The target was a DUF1476 domain-containing protein from Rhodospirillaceae.

Target sequence: MSNVFDDRKKAFEAKYQHDEEQRFRLVSHRNHLFGLWAAEALGLTGADAETYARGVVEVELTARGEDAVIGRVLGDLAARGIDIGEGRLRIKLEKCQGQAEARERAHPREPF

Starting nanobody, numbered sequentially along the chain: EVQLVESGGGLVQPGGSLRLSCAASGRTSSIEAMAWFRQAPGQEREFVAGILVKFGATLYADSVRGRFTNSRDNSKNTLYLQMNSLRAEDTAVYYCAASRTFGALGIRRESSYDYWGQGTLVTVSS

Computed backbone of the complex, before any changes:
Amino acid sequence: MSNVFDDRKKAFEAKYQHDEEQRFRLVSHRNHLFGLWAAEALGLTGADAETYARGVVEVELTARGEDAVIGRVLGDLAARGIDIGEGRLRIKLEKCQGQAEARERAHPREPF
Amino acid sequence: EVQLVESGGGLVQPGGSLRLSCAASGRTSSIEAMAWFRQAPGQEREFVAGILVKFGATLYADSVRGRFTNSRDNSKNTLYLQMNSLRAEDTAVYYCAASRTFGALGIRRESSYDYWGQGTLVTVSS
Repeated sequence: MSNVFDDRKKAFEAKYQHDEEQRFRLVSHRNHLFGLWAAEALGLTGADAETYARGVVEVELTARGEDAVIGRVLGDLAARGIDIGEGRLRIKLEKCQGQAEARERAHPREPF
Repeated sequence: EVQLVESGGGLVQPGGSLRLSCAASGRTSSIEAMAWFRQAPGQEREFVAGILVKFGATLYADSVRGRFTNSRDNSKNTLYLQMNSLRAEDTAVYYCAASRTFGALGIRRESSYDYWGQGTLVTVSS
């Protein structure tokens, strides 16, 4: 059953799979960048900052979605009395998204 | 092509500990995720623990959280599973798996993994 419609269906399914993999890579990188920034705001340095950022990446593996990541960081900041609200966190997350996207465009075929 | 070899299985009493190793060889620089799965007699294979290689981010099955620690030595391309407070229900063949490409919903799914070891048997009995 090889014809133009079957070829289009296969191409769509392959593109969907590829797009989902790319989205996950971008989100993981974005969350790592966001986590490092949040660690600095929390006063963490060196290995402690990296451990915190790793924890932010892990949020996507369990709770999925920007709201979960924002909520985790917002809660951590609030617990230390640091006055950075949800709106500023979303702006920063968008900047981290842009940084992750720029890296992907520069290195589109590199392993994750 | 990647080859995975598990080791460290054996017989242990309830409450004991074991450390499993999974040595990866071949074209390992392309590996993006690694995981442990296990299969008890008469059961479907189930996810135990996974790790994203780049950031070291880990995920655990609820049944092992707090008892098992997943870690990776990048210089040796070796994945470790430290298993503490072992119970009879942990008895299974443990498999190491690796994936070159990884999607958001796939760390727990067998179909996400391209390469599999032959397994190592862990028996927990009194």

All structures and binding outcomes here were computed, and reflect the quality of predicted interfaces without support from experiment.

In round 1, the nanobody received G103T/A104L in CDR3 and was predicted to bind more weakly than the starting design. Both edits added bulk to small loop residues. Neither design could be placed reliably on the target, so no contact explained the difference. The starting design remained the template, the running best on which each round was built.

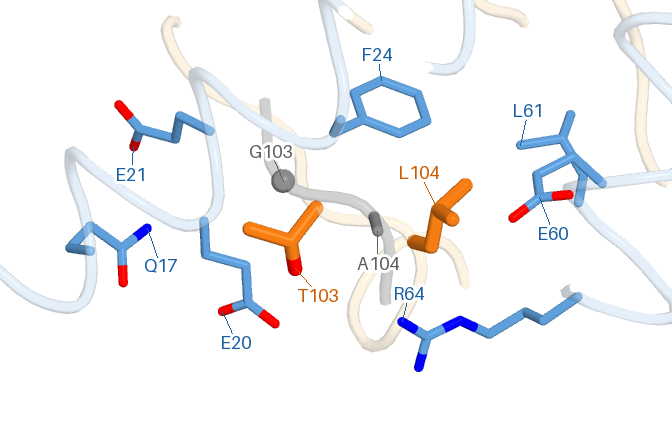
Binder edits G103T/A104L near target Q17, E20, E21 and F24, with old side chains in gray, new ones in orange and target residues in blue. Only one of the repeated predictions is pictured each time, with dashes for its possible hydrogen bonds; a bond that most other predictions lack is treated as absent in the text.

Round 2 tested E32D/L105F, which also weakened predicted binding. The edits shortened an acidic side chain in CDR1 and made an aliphatic CDR3 residue aromatic. The binding mode stayed uncertain, and neither edit was kept.

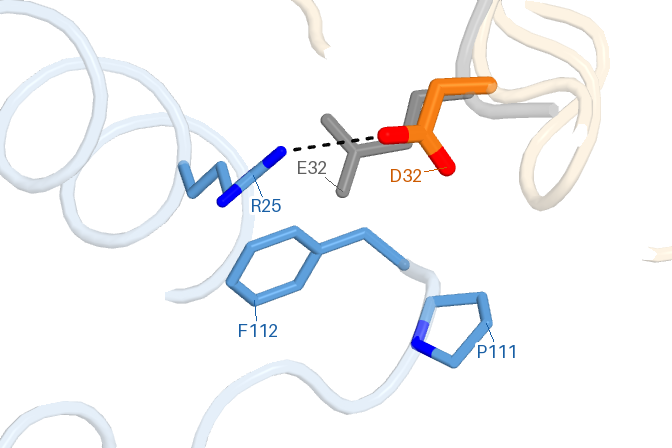
Binder edit E32D with target R25, P111 and F112.

With L52F/T58V in round 3, the nanobody was predicted to bind more weakly than the template. CDR2 gained an aromatic ring at position 52 and exchanged a hydroxyl for a methyl group at position 58. Without a dependable model of either complex, the loss could not be traced to an interaction.

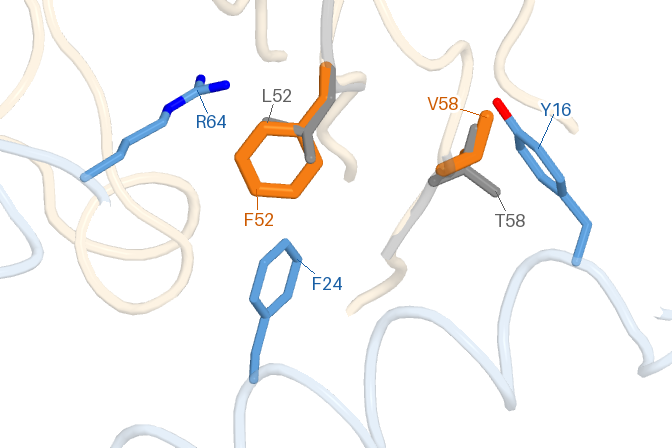
Binder edits L52F/T58V with target Y16, F24 and R64, the old binder superimposed on the new pose.

The F55H/T58S variant of round 4 was likewise predicted to bind more weakly. It carried a smaller, more polar ring at CDR2 position 55 and retained the hydroxyl at position 58 without its neighboring methyl group. Its placement on the target was unresolved, and it was set aside.

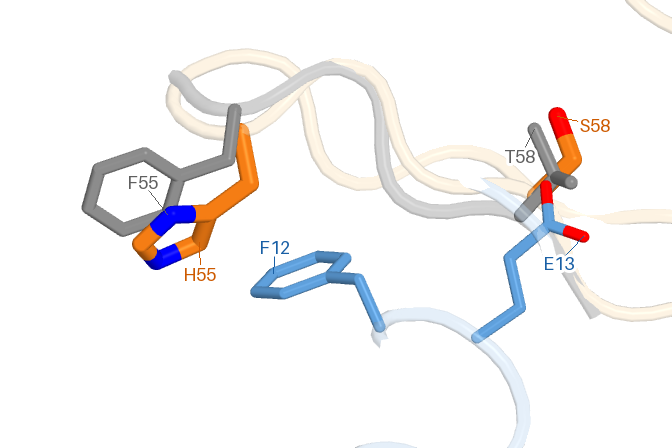
Binder edits F55H/T58S with target F12 and E13, the old binder superimposed on the new pose.

Round 5 combined S30T/F55V, and predicted binding was again weaker. Both edits introduced β-branched residues, one in CDR1 and the other in place of a CDR2 aromatic ring. No trustworthy contacts were available to interpret, and the template was unchanged.

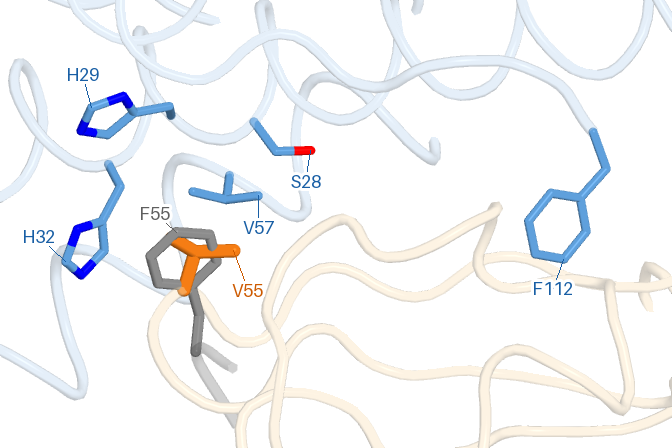
Binder edit F55V with target S28, H29, H32 and V57.

In round 6, T101G/G103T gave a design predicted to bind far more tightly. A well-defined complex emerged, in which CDR3 residue T103 rested against E20 on a target helix and binder G101 grazed target E21. Moving the glycine may have let the loop bend so as to present threonine to the helix. G103T had also been part of the weaker variant in round 1, so it did not guarantee a gain, and the credit belonged to the pair. This design became the template.

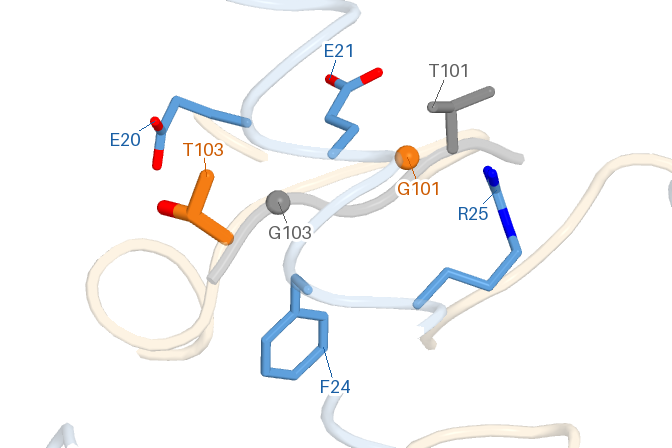
Binder edits T101G/G103T with target E20, E21, F24 and R25.

Round 7 introduced G56A in CDR2, and the variant was predicted to bind more weakly. Alanine, like glycine, made only marginal contact with target R54 and E58, while binder L59 gained packing against target T62. These contacts did not explain the decline, although the loop may have needed a backbone shape more accessible to glycine. G56 was retained.

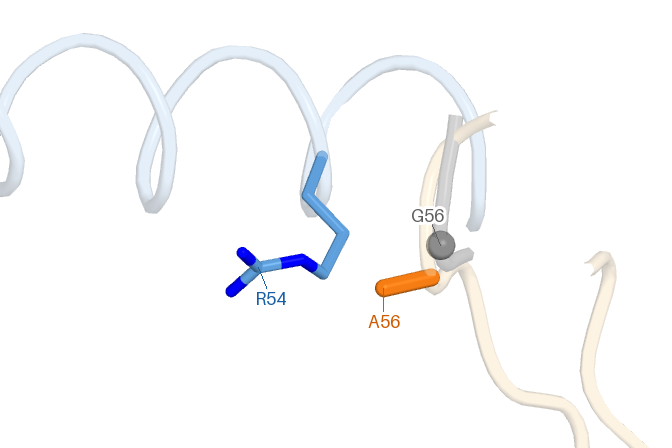
Binder edit G56A beside target R54.

The F55Y/F102Y design of round 8 was predicted to bind more tightly. In CDR2, F55 had lain against target S28, H29 and H32. Y55 preserved that packing, extended it to target V57, and hydrogen-bonded to the backbone of target H29, while its own backbone bonded to target R54. In CDR3, F102 had only brushed target E21 and F24, whereas Y102 packed against F24 and formed a hydrogen bond with target S28. Binder L52 lost its contact with target F24.

Tyrosine plausibly suited this helical surface because it offered a ring for packing together with a hydroxyl for nearby polar groups. This round did not separate the contributions of the edits, and both entered the template.

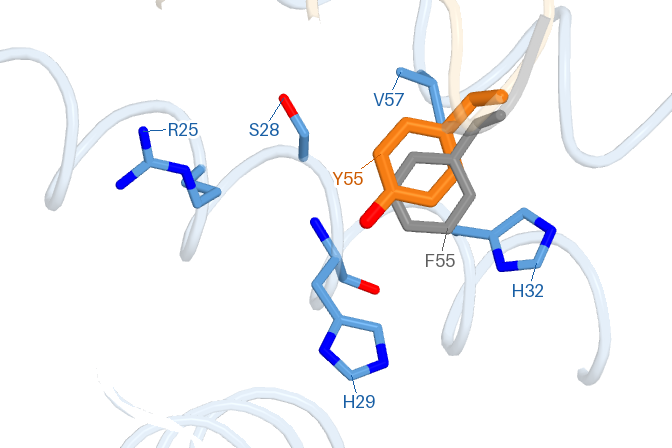
Binder edit F55Y with target S28, H29, H32 and V57.

Round 9 placed I107E in CDR3 and made predicted binding far weaker. Isoleucine had lightly touched target L61, and glutamate instead skimmed target Q17. Elsewhere, the salt bridge from binder E32 to target R25, the packing of binder L52 against target L61, and the bond from binder Y55 to the target H29 backbone all disappeared. New contacts did not compensate: binder E32 packed against target R109, and binder Y102 lay against target R25 and made a backbone hydrogen bond to target E21. Putting a charge at this hydrophobic position appeared to have shifted the wider interface, and the edit was dropped.

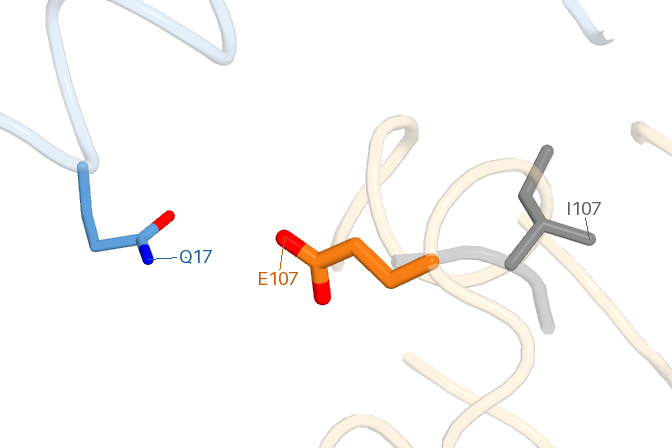
Binder edit I107E with target Q17, the old binder superimposed on the new pose.

After A57D/Y102K in round 10, the nanobody was predicted to bind far more weakly. In the template, A57 sat against target V57 and E58, and binder Y102 engaged target F24 and S28. The variant had no reliable binding mode. Aspartate may have been repelled by target E58, and lysine probably could not reproduce the tyrosine's ring packing, but either edit could have caused the loss.

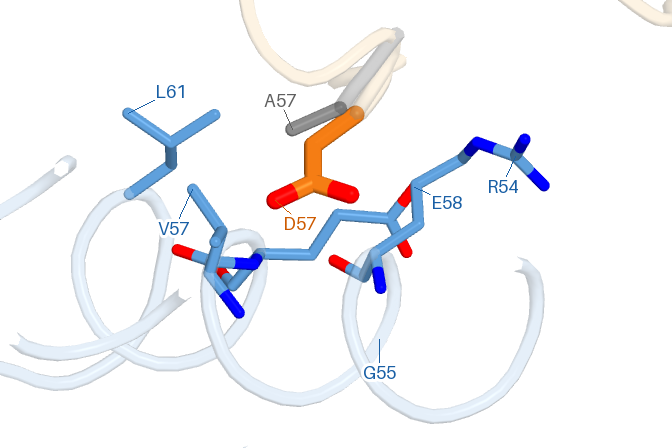
Binder edit A57D with target R54, V57, E58 and L61, the variant superimposed on the earlier design's pose.

Round 11 tested E110A in CDR3, which tightened predicted binding. Neither glutamate nor alanine made a persistent contact with the target, so direct interactions did not account for the gain. Removing the charge might have altered the loop's conformational preferences or eased longer-range repulsion from acidic target residues. E110A was carried into the template.

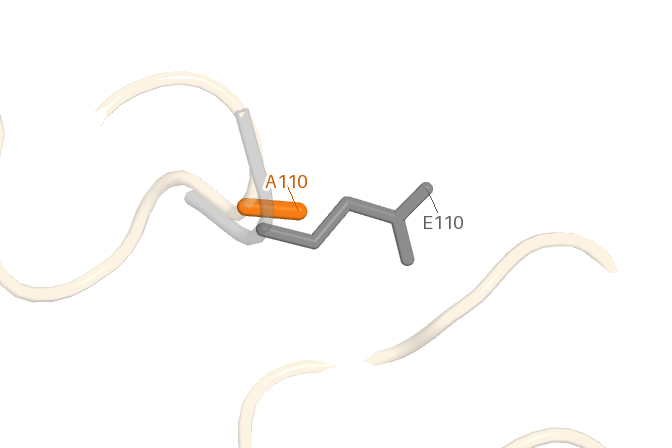
Binder edit E110A, with no target residue close enough to be drawn.

For K54T/T103G in round 12, the prediction was far weaker binding. Binder K54 had lacked a steady partner, but T103 had nestled against target E20, E21 and F24, and the variant could no longer be positioned with confidence. Loss of that packing, together with a more flexible CDR3, was the likelier cause and agreed with round 6. A contribution from K54T could not be excluded, and neither edit was kept.

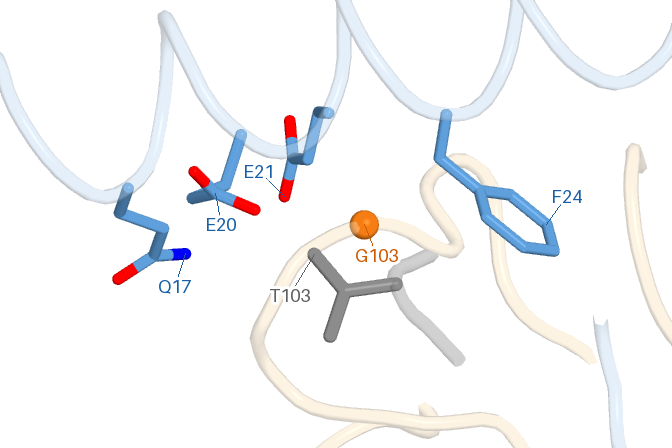
Binder edit T103G with target Q17, E20, E21 and F24.

Round 13 paired E32L/Y102H, and this design was predicted to bind far more weakly. Binder E32 had formed salt bridges with target R25 and R109, which an uncharged leucine could not supply. Histidine kept a ring at position 102, but may have been too short to both cover target F24 and reach S28 as tyrosine had. The variant's complex was too uncertain to test either idea, and the template stood.

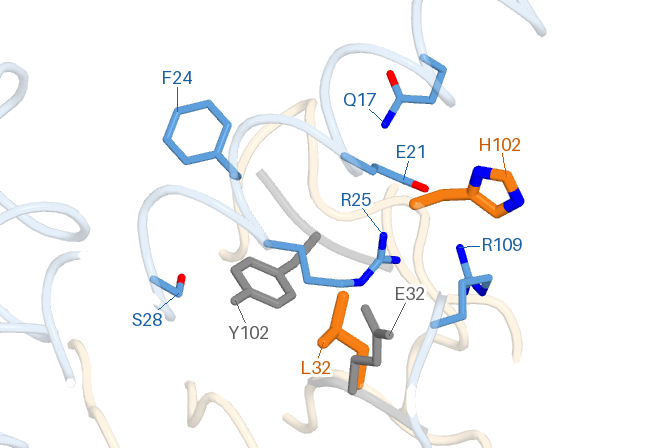
Binder edits E32L/Y102H with target F24, R25, S28 and R109, the variant superimposed on the earlier design's pose.

The reversion Y55F in round 14 was predicted to bind more weakly. Phenylalanine still lay against target S28, H29 and H32, but the contact with target V57 and the hydrogen bonds to target H29 and R54 were gone. Binder E32 also lost its salt bridge to target R109. Because only a hydroxyl had been removed, this round isolated its benefit, which probably came from anchoring the ring and steadying neighboring contacts. Y55 stayed in the template.

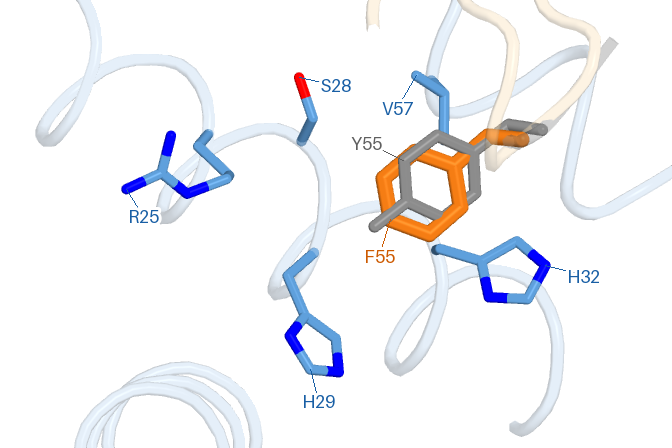
Binder edit Y55F with target S28, H29, H32 and V57.

In round 15, E32A/A57Q led to far weaker predicted binding. The edits removed the carboxylate that had paired with target R25 and R109 and put a longer polar side chain where alanine had fitted against target V57 and E58. No dependable pose remained. The result was consistent with a need for charge at binder position 32 and a small residue at 57, as in rounds 13 and 10, although neither position was edited alone.

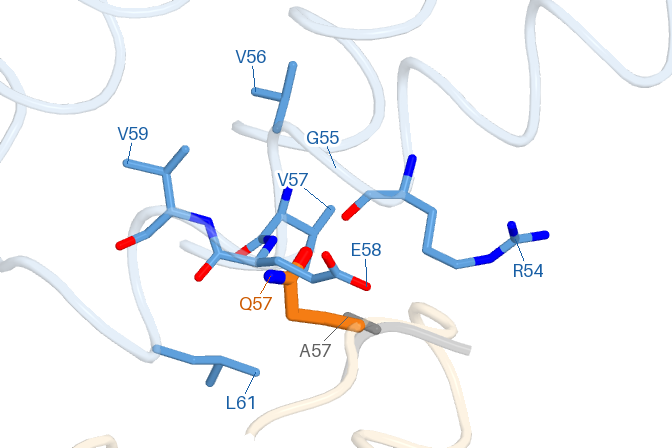
Binder edit A57Q with target R54, V57, E58 and L61, the variant superimposed on the earlier design's pose.

Round 16 introduced K54R/R108M, and the nanobody was predicted to bind far more weakly. Binder R108 had hydrogen-bonded to the backbone of target L61, whereas methionine found no lasting contact. The new arginine at binder position 54 just reached target R25, where lysine had had no stable partner. Binder Y55 gained a hydrogen bond to target H29 but lost its backbone bond to target R54, and binder E32 lost its salt bridge to target R25. Either removal of the CDR3 hydrogen-bond donor or a positive group approaching target R25 could have unsettled the interface. Both edits were discarded.

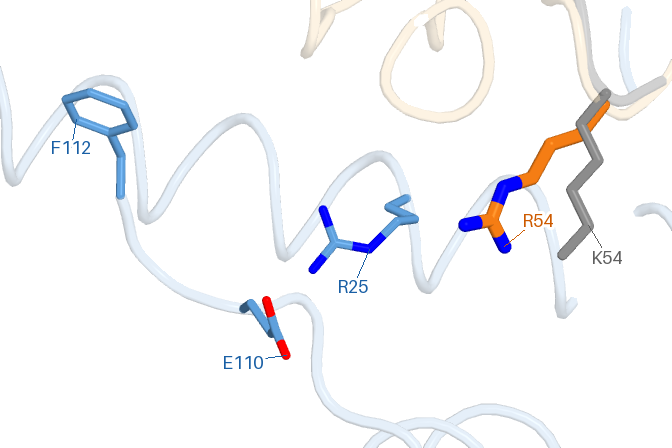
Binder edit K54R with target R25, E110 and F112.

Predicted binding was also far weaker with L52A/T58V in round 17. Binder L52 had packed against target L61, and binder T58 had hydrogen-bonded to target E58 through both backbone and side chain. The variant could not be placed reliably. Alanine presumably fell short of the target leucine, and valine lacked the hydroxyl for the glutamate, but their shares of the loss were unresolved.

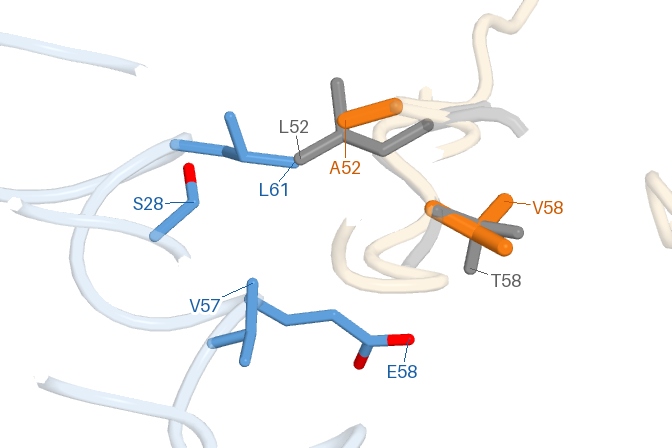
Binder edits L52A/T58V with target S28, V57, E58 and L61, the variant superimposed on the earlier design's pose.

In round 18, the L52Y/A104P variant was predicted to bind far more weakly. The template's L52 and A104 had made nonpolar contacts with target L61 and F24, respectively, and no well-defined complex survived their replacement. Tyrosine may have been too bulky for the space, or proline may have distorted CDR3 next to T103. Neither edit was adopted.

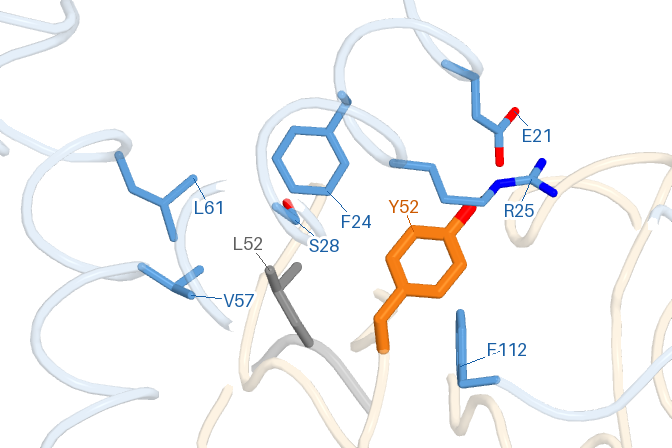
Binder edit L52Y with target F24, S28, V57 and L61.

The best design overall was the template established in round 11, carrying F55Y/T101G/F102Y/G103T/E110A. It had a confidently modelled interface and was predicted to bind far more tightly than the starting nanobody.

Final sequence: EVQLVESGGGLVQPGGSLRLSCAASGRTSSIEAMAWFRQAPGQEREFVAGILVKYGATLYADSVRGRFTNSRDNSKNTLYLQMNSLRAEDTAVYYCAASRGYTALGIRRASSYDYWGQGTLVTVSS

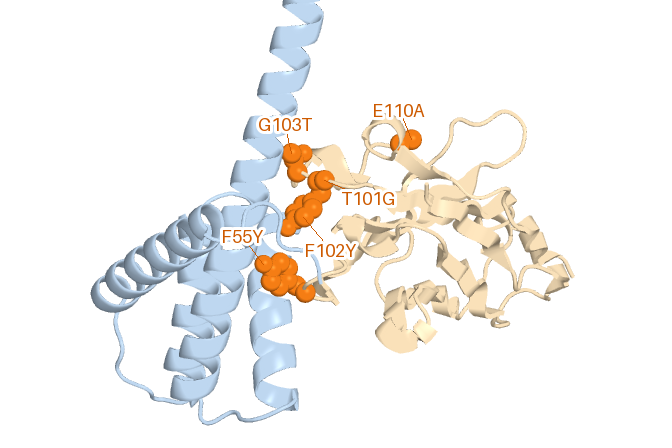
The whole final complex, with the target in pale blue, the binder in pale orange and side chains that differ from the start as orange spheres.

Taken together, the predictions favored a binder that met the target's helices with close packing and hydrogen bonds. In CDR2, the best-supported preference was tyrosine over phenylalanine at position 55, facing target S28, H29, H32 and V57. Around it, the favored design had glycine at 56, a small side chain at 57 against target V57 and E58, a hydroxyl at 58 for target E58, and a medium-sized aliphatic residue at 52 for target L61. In CDR3, it had glycine at 101, followed by tyrosine, threonine and alanine at 102 to 104 gathered around target F24, and a hydrogen-bond donor at 108 for the target L61 backbone. In CDR1, an acidic residue at 32 matched target R25 and R109. Apart from positions 55 and 56, these preferences rested on paired edits and modelled contacts.

The predictions disfavored glutamate at binder positions 107 and 110, where isoleucine and alanine, respectively, did better despite little or no direct contact. They also argued against combinations that removed the charge at binder position 32, enlarged 57, substantially resized 52, or gave up the side chains at 58, 102 to 104 or 108.